The surface that the binder covered on the HTH-type transcriptional regulator EthR from Ruegeria was largely helical, with a nonpolar patch lying beside the charged and polar side chains of the N-terminal helix. The binder was a 63-residue minibinder that laid two helices against it. All structures were computed, and every effect on binding was estimated from those models rather than measured.

Target sequence: MADVADDKRQQAILDSAFRAFATYGFRKTSMDDIAQGAGMSRPAVYLHFKNKEAIVTKLTELYYAAKSVAVAAALTKPGSVSDVFKGAVQAQTEGMATILASPHGLEMLDTTKSMSSEIISRGEAELARLYAEWLSREDQAGRVRLQAEADETAKTITATLKGLKASAIGAEEYETRVAQFAALVGAGLEVR

Starting binder: MLSASVYARLFNYMILKFGLERILEKLKNSGGDNKEVIEEIEAIIEEIDEIMEELIEEDKREQ

Predicted starting complex, target first:
Amino acid sequence: MADVADDKRQQAILDSAFRAFATYGFRKTSMDDIAQGAGMSRPAVYLHFKNKEAIVTKLTELYYAAKSVAVAAALTKPGSVSDVFKGAVQAQTEGMATILASPHGLEMLDTTKSMSSEIISRGEAELARLYAEWLSREDQAGRVRLQAEADETAKTITATLKGLKASAIGAEEYETRVAQFAALVGAGLEVR
Amino acid sequence: MLSASVYARLFNYMILKFGLERILEKLKNSGGDNKEVIEEIEAIIEEIDEIMEELIEEDKREQ
Repeated sequence: MADVADDKRQQAILDSAFRAFATYGFRKTSMDDIAQGAGMSRPAVYLHFKNKEAIVTKLTELYYAAKSVAVAAALTKPGSVSDVFKGAVQAQTEGMATILASPHGLEMLDTTKSMSSEIISRGEAELARLYAEWLSREDQAGRVRLQAEADETAKTITATLKGLKASAIGAEEYETRVAQFAALVGAGLEVR
Repeated sequence: MLSASVYARLFNYMILKFGLERILEKLKNSGGDNKEVIEEIEAIIEEIDEIMEELIEEDKREQ
């Protein structure tokens, strides 16, 4: 009970910071700006986060936690290999177009890369593990055709999706490339 | 500390709310008469805030 108010305050800080970073950029956003957007005093924000770098780190952790949960759920759904794979890619990439459409979305993504490399490495490894387990299961069942080991195929999948995020000029291009990728790989995995 | 599944849901709601807020800002700055659409989006954002608060409360009760 006592921790509920703290969790709500932490969430308000995260909401304010995400909005400010995506709209105005990491460099131009101060802890005072974040506090104002959260409806909190500056000292109250510092009780939760020592600086805006710590906030970026937390946002990065939450991003990968959310994507791992969504991808794991998508990979358990019934359907053809192609449809399940497309659903997992959709789950992993949901929300990224909104970030890329924002005025400073690319700066925010570049900032997470520079500040959160260990968290990103672990998050990408967990995503790859989820795809690898699914691929191994479907291969054993005779439903996928693999040209490489399941874990190497999974690493290719996650590396490509990460690369599409990093190389996109804007939200529309990103969505187009993700859809093309999902369709090509999904079709290539099916046994006919 | 919140469960991983609740953190995931809160993060997704945060992104959705941000997208709606951007649409709202564009509508308010367009100079057109968008009052009814603005009010509807504001109501949706308020409902998302309530859902997020309920998620936090429910997770704590189950721990």

The binder's first helix set F11, M14, I15 and F18 against the patch, which included target F18, L59, L62 and Y63. Its second helix ran past target D3, V4, D7, K8 and Q11. Each mutant was made from the best design up to that point, here called the template.

## Mutant 1: positions 8 and 60

The predicted effect of A8->V/K60->Y on affinity was beneficial. Binder K60 had formed a salt bridge with target D7; tyrosine instead packed against D7 and hydrogen-bonded to it and to the backbone of D3. Binder V8 met target A66 and V69, as alanine had. Tyrosine's combination of ring and hydroxyl may have explained the gain, though the swaps were not tested separately. Both entered the template.

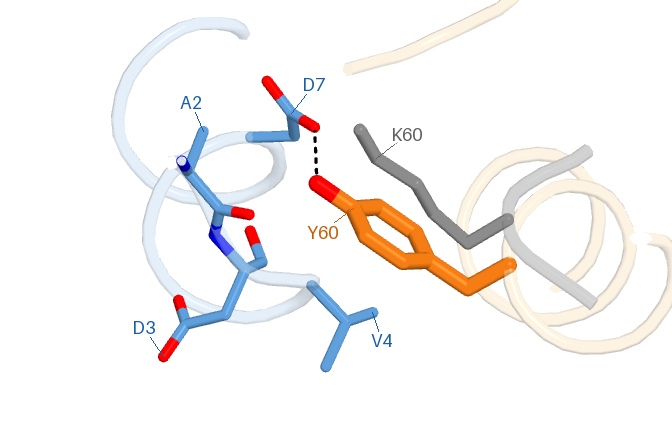
K60->Y beside target D3, V4 and D7, with the old side chain gray, the new one orange and target residues blue. The close-ups each come from a single predicted structure, whose polar contacts are dashed; only those that persist from model to model count as bonds in the text.

## Mutant 2: positions 11, 53 and 56

F11->W/E53->Y/I56->K in the binder was predicted to weaken binding greatly. Binder F11 had rested on target L62, Y63 and A66, while E53 and I56 lay against target K8. No reliable complex emerged, so crowding by tryptophan and repulsion between the lysines remained conjectures.

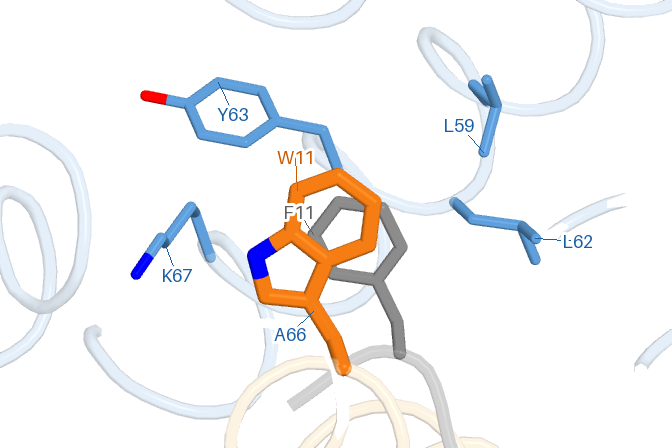
F11->W with target L59, L62, Y63, A66 and K67.

## Mutant 3: positions 11, 14 and 52

Relative to the template, F11->V/M14->S/M52->H was expected to be highly detrimental to binding. Valine no longer reached target Y63. Serine hydrogen-bonded to target D15 but gave up methionine's packing against L14, F18 and L59, and histidine only grazed target Q11 and D15. Binder K17 also lost its salt bridge to D15. The new polar contact apparently could not repay the lost nonpolar burial.

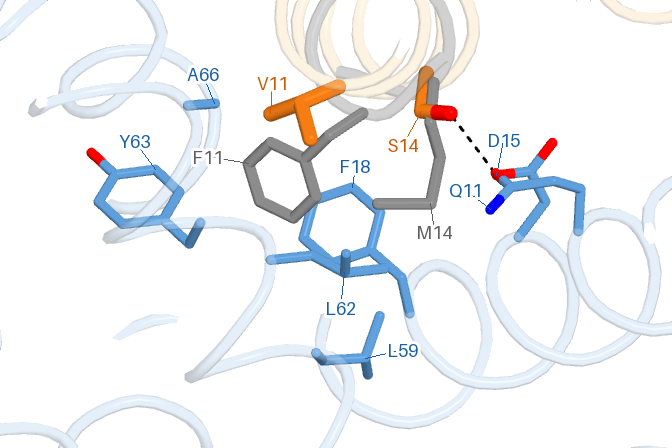
M14->S and F11->V among target D15, F18, L59, L62 and Y63.

## Mutant 4: positions 10 and 18

The computed effect of L10->A/F18->L on affinity was strongly detrimental. Binder L10 had touched target Q11, and binder F18 had spanned target F18, R19, A22, T98 and S102. The mutant could not be placed with confidence, perhaps because the smaller side chains left those surfaces uncovered.

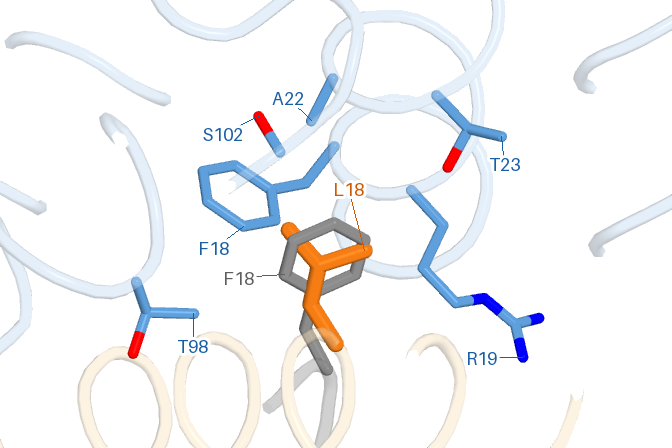
Binder F18->L with target F18, R19, A22, T98 and S102.

## Mutant 5: positions 2 and 53

L2->F/E53->Q sharply weakened modelled binding. Binder L2 had leaned on target D7, and binder E53 on target K8. The mutant had no dependable pose, and these modest peripheral contacts did not explain so large a loss.

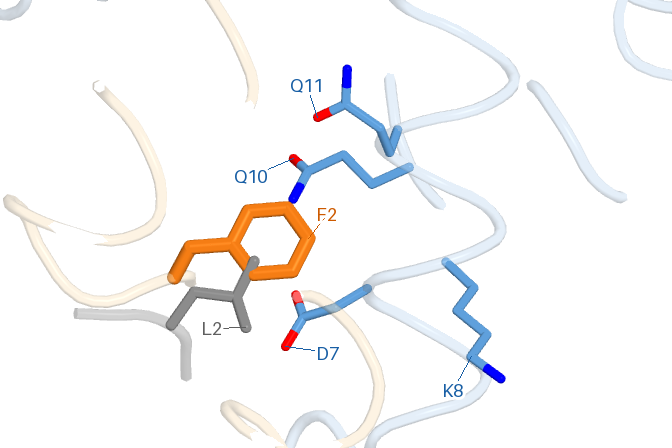
L2->F, laid onto the template's pose, near target D7, K8, Q10 and Q11.

## Mutant 6: positions 15 and 19

Compared with the template, I15->M/G19->H was predicted to benefit binding. Methionine kept isoleucine's contacts with target F18 and G95 and also reached I99. Where glycine had scarcely met target T98, histidine packed against it and formed a hydrogen bond. Elsewhere, binder I56 gained contact with target V4. Both swaps plausibly filled out this edge of the interface, and both were carried forward.

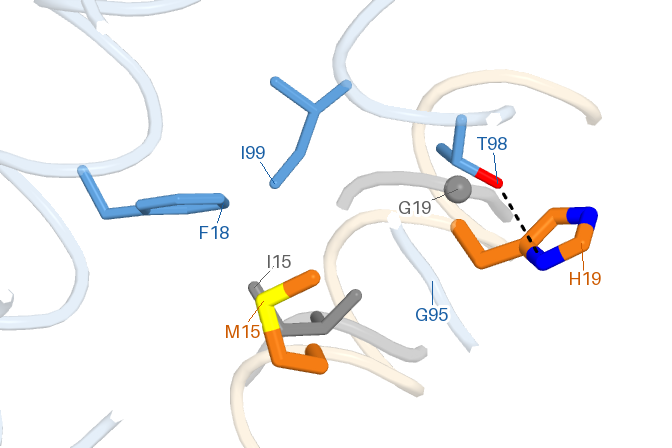
I15->M and G19->H facing target F18, G95, T98 and I99.

## Mutant 7: positions 11, 21 and 22

The expected effect of F11->S/E21->Q/R22->K on affinity was severely detrimental. The swaps removed the ring lying on target L62, Y63 and A66, neutralized the partner of target R19, and altered the side chain resting on target S102 and P103. With no trustworthy pose, the lost ring and salt bridge were only likely causes.

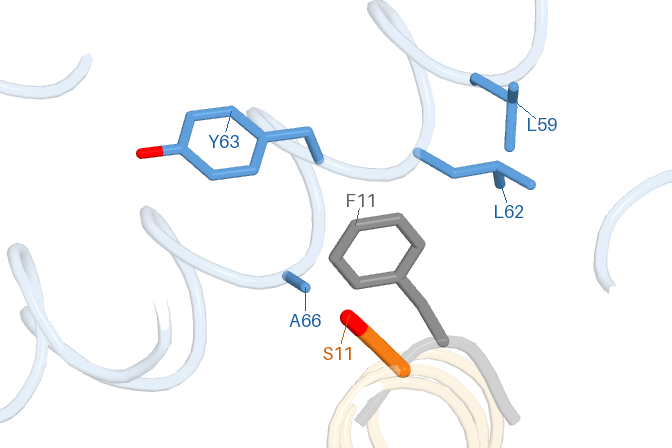
F11->S with target L59, L62, Y63 and A66.

## Mutant 8: positions 2, 10 and 21

L2->Y/L10->M/E21->K in the binder was computed to weaken binding greatly. Tyrosine hydrogen-bonded to target Q11, and methionine preserved the packing there. Lysine, however, put a positive charge beside target R19, where glutamate had made a salt bridge. Packing also shifted along the first helix, with binder F11 leaving target L62 for K67. The charge reversal seemed the likeliest cause.

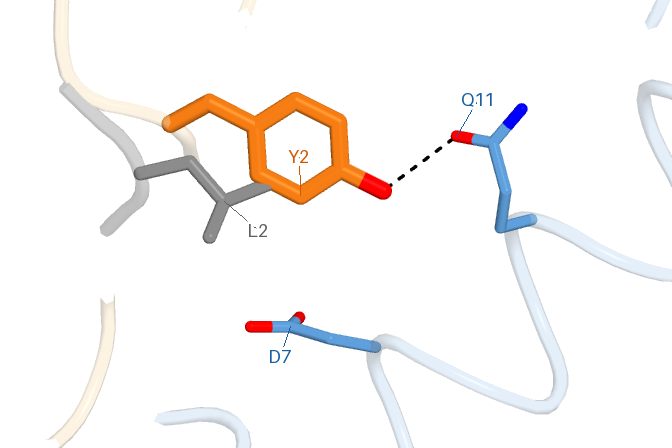
L2->Y near target D7 and Q11, with the old binder laid onto the new pose.

## Mutant 9: positions 21, 22 and 60

E21->Y/R22->F/Y60->E was predicted to bind less well than the template. Tyrosine touched target R19 without replacing the salt bridge, and phenylalanine lay on target T98 and A101 instead of S102 and P103. Binder E60 lost tyrosine's hydrogen bonds and brought a negative charge close to target D3 and D7. Charge matching probably suffered at both ends of the site.

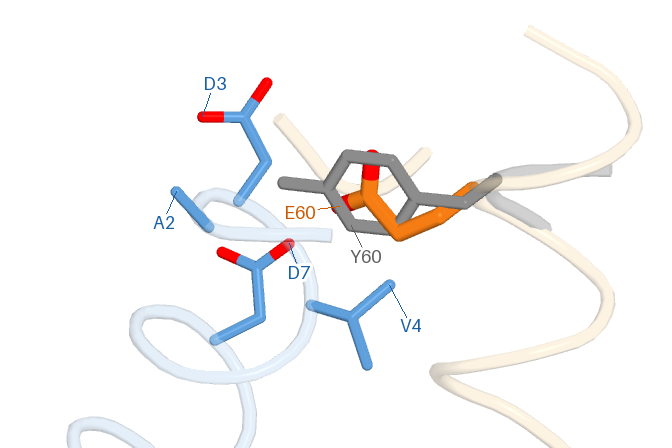
Y60->E beside target A2, D3, V4 and D7.

## Mutant 10: positions 11 and 60

The modelled effect of F11->M/Y60->W on affinity was detrimental. Methionine reached the same target residues as phenylalanine, though a flexible chain may have fitted them less snugly than a ring. Tryptophan added contact with target A2 and kept a hydrogen bond to D7, but lost the bond to the D3 backbone. Binder I56 also parted from target V4.

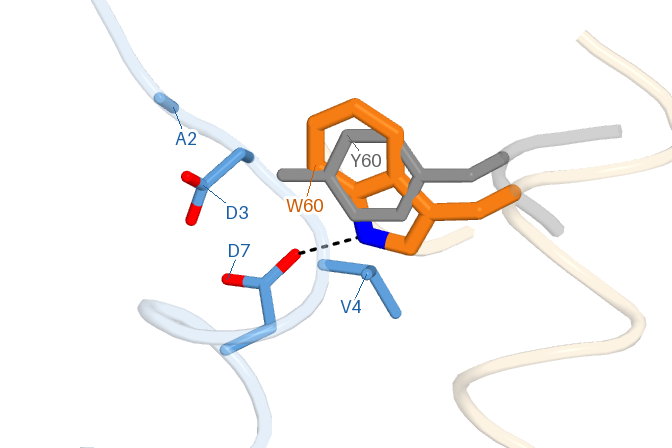
Y60->W beside target A2, D3, V4 and D7.

## Mutant 11: positions 11 and 18

F11->Q/F18->K in the binder greatly weakened predicted binding. The rings had covered the patches around target Y63 and target F18, respectively, and no credible complex was found without them. Amide and ammonium groups are costly to remove from water, which probably made them poor substitutes.

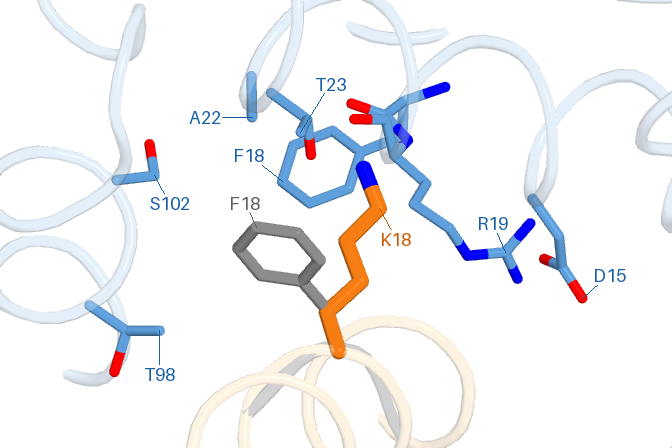
Binder F18->K, laid onto the template's pose, with target F18, R19, A22, T98 and S102.

## Mutant 12: positions 2, 18 and 19

Relative to the template, L2->R/F18->I/H19->S was expected to be detrimental to binding. Arginine gained a salt bridge with target D7 and a hydrogen bond to Q11. Isoleucine, however, fell short of target A22 and S102, and serine lost histidine's hydrogen bond and packing at target T98. Binder L10 and F11 also slipped from target Q11 and L62, respectively. These losses apparently outweighed the gains near the binder's N-terminus.

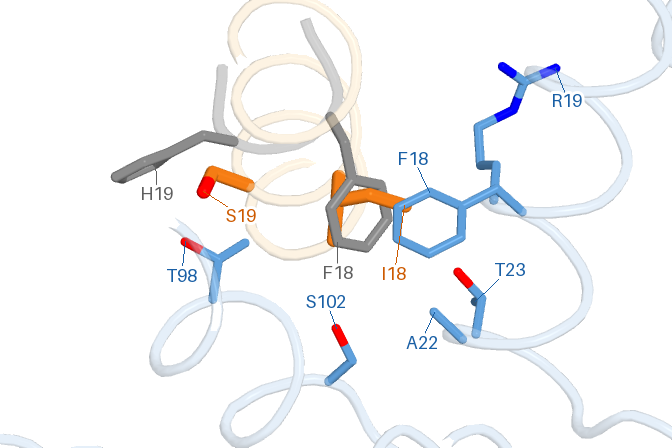
Binder F18->I and H19->S with target F18, R19, A22, T98 and S102.

## Mutant 13: positions 14, 52 and 60

The predicted effect of M14->H/M52->V/Y60->K on affinity was strongly detrimental, and the mutant's placement was uncertain. Binder M14 had nestled among target L14, D15, F18 and L59, while M52 covered target Q11. Lysine at position 60 had been accommodated in the starting design, so replacing the methionines probably added to any cost of losing tyrosine.

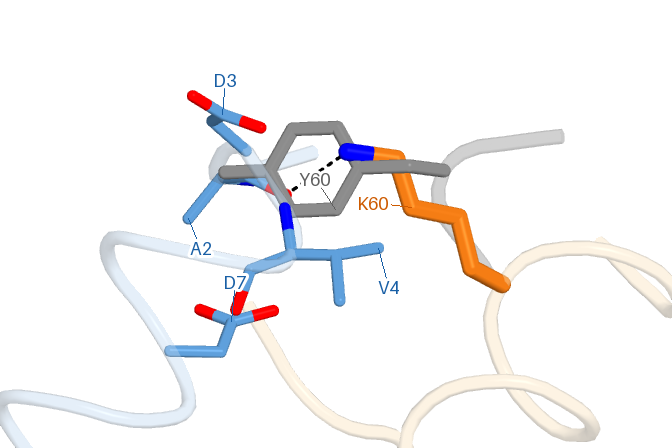
Y60->K beside target A2, D3, V4 and D7.

## Mutant 14: positions 2, 11 and 52

L2->V/F11->S/M52->I was computed to weaken binding severely. Binder L2 and M52 had touched target D7 and Q11, respectively, and their replacements stayed nonpolar. Serine removed the ring from target L62, Y63 and A66. As in mutant 7, no reliable pose resulted, which cast suspicion on the shared swap without isolating it.

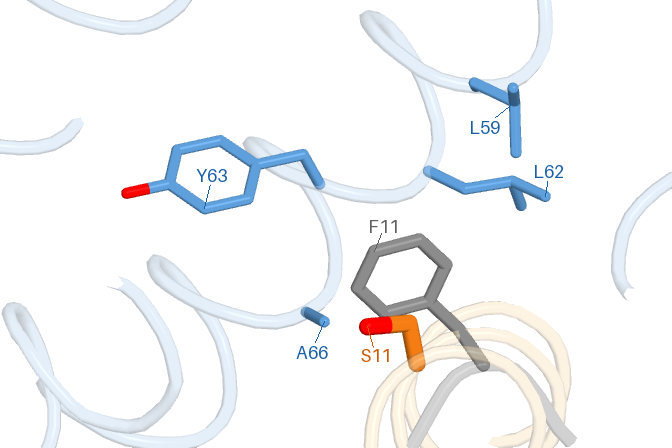
F11->S facing target L59, L62, Y63 and A66.

## Mutant 15: positions 56 and 60

I56->G/Y60->W was expected to bind far less well than the template. Glycine surrendered isoleucine's packing against target V4, D7 and K8. Tryptophan lay on target M1 and V4, without its hydrogen bond from mutant 10. Binder M1 gained a backbone hydrogen bond to target D7, but binder M14 lost target L59. The contrast with mutant 10 suggested that I56 helped seat this end of the helix.

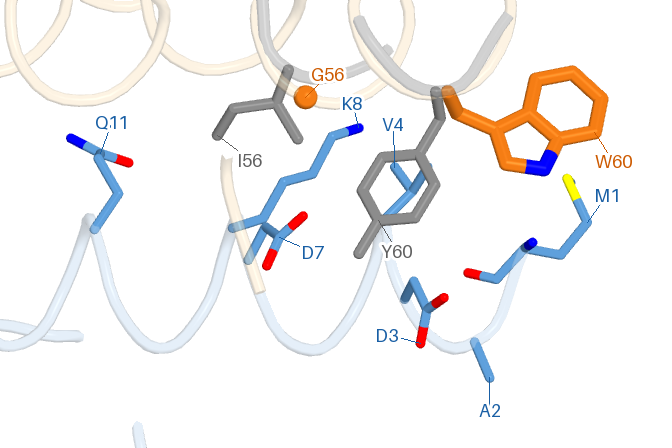
Y60->W and I56->G with target M1, D3, V4, D7 and K8.

## Mutant 16: positions 1, 17 and 60

The computed effect of M1->H/K17->H/Y60->R on affinity was highly detrimental. Binder M1 had only brushed the target, whereas K17 had paired with target D15, despite lying near R19, and Y60 had hydrogen-bonded to target D3 and D7. Disturbing these polar contacts may have mattered, but the model was too uncertain to show new ones.

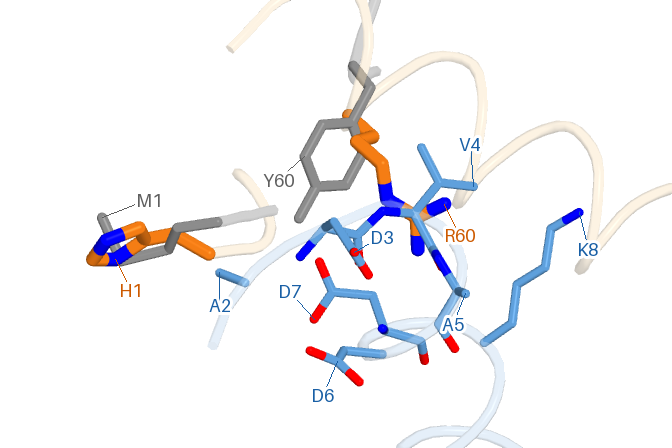
Y60->R and M1->H, laid onto the template's pose, near target A2, D3, V4 and D7.

## Mutant 17: positions 1, 7 and 35

M1->G/Y7->E/K35->S in the binder was predicted to strengthen binding. Glutamate retained tyrosine's contact with target L62 and added a salt bridge to target K58. Binder position 1 still only skimmed target A2 and D7, and position 35 made no lasting contact before or after. The new charge pair was thus the most plausible explanation, and all three swaps joined the template.

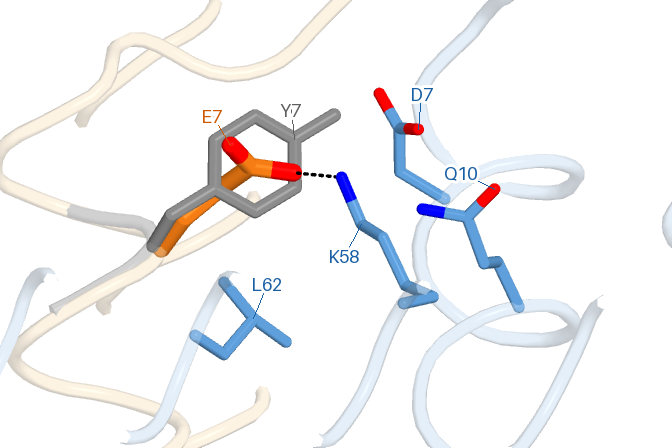
Binder Y7->E with target D7, Q10, K58 and L62.

## Mutant 18: positions 5 and 53

Relative to the template, S5->A/E53->D was expected to be about neutral for binding. Binder position 5 had no consistent contact with the target in either form, and aspartate kept glutamate's charge and its packing against target K8. The template stayed unchanged.

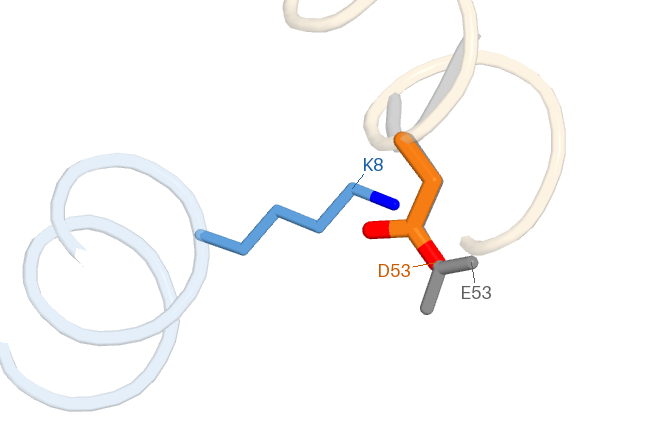
E53->D beside target K8.

## The resulting design and the target's preferences

Mutant 17 was the best design overall. It carried M1->G/Y7->E/A8->V/I15->M/G19->H/K35->S/K60->Y, had a confidently modelled interface and was predicted to bind far better than the starting binder.

Final binder: GLSASVEVRLFNYMMLKFHLERILEKLKNSGGDNSEVIEEIEAIIEEIDEIMEELIEEDYREQ

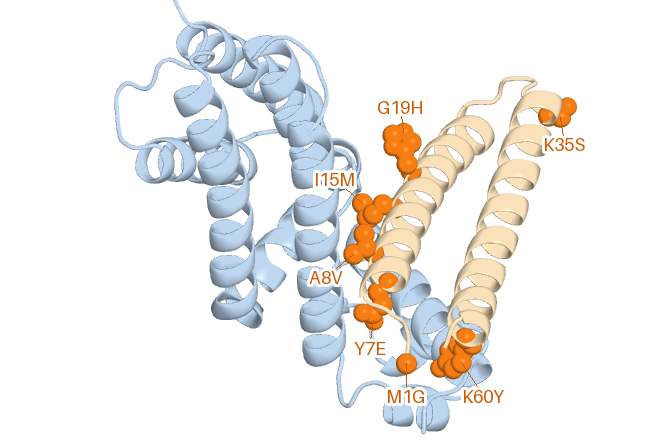
The whole final complex, with the target pale blue, the binder pale orange and side chains that differ from the start as orange spheres.

The predictions favored a nonpolar core on the binder's first helix: phenylalanine at 11 against target L62, Y63 and A66, methionine at 14 against target L14, F18 and L59, and phenylalanine at 18 reaching from target F18 to S102. Binder V8, M15 and a hydrogen-bonding H19 extended that face. On the second helix they favored M52 and I56 for packing, and tyrosine at 60 for both packing and hydrogen bonds at target D3 and D7.

Around the core they favored complementary charges, with binder E7, K17 and E21 opposite target K58, D15 and R19, respectively. Because swaps always came in groups, each single-position preference remained an inference. On that footing, the things to avoid were small or polar residues at binder positions 11, 14 and 18, even nonpolar substitutes for the two phenylalanines, glycine at 56, a positive charge facing target R19, and a negative charge facing target D3 and D7.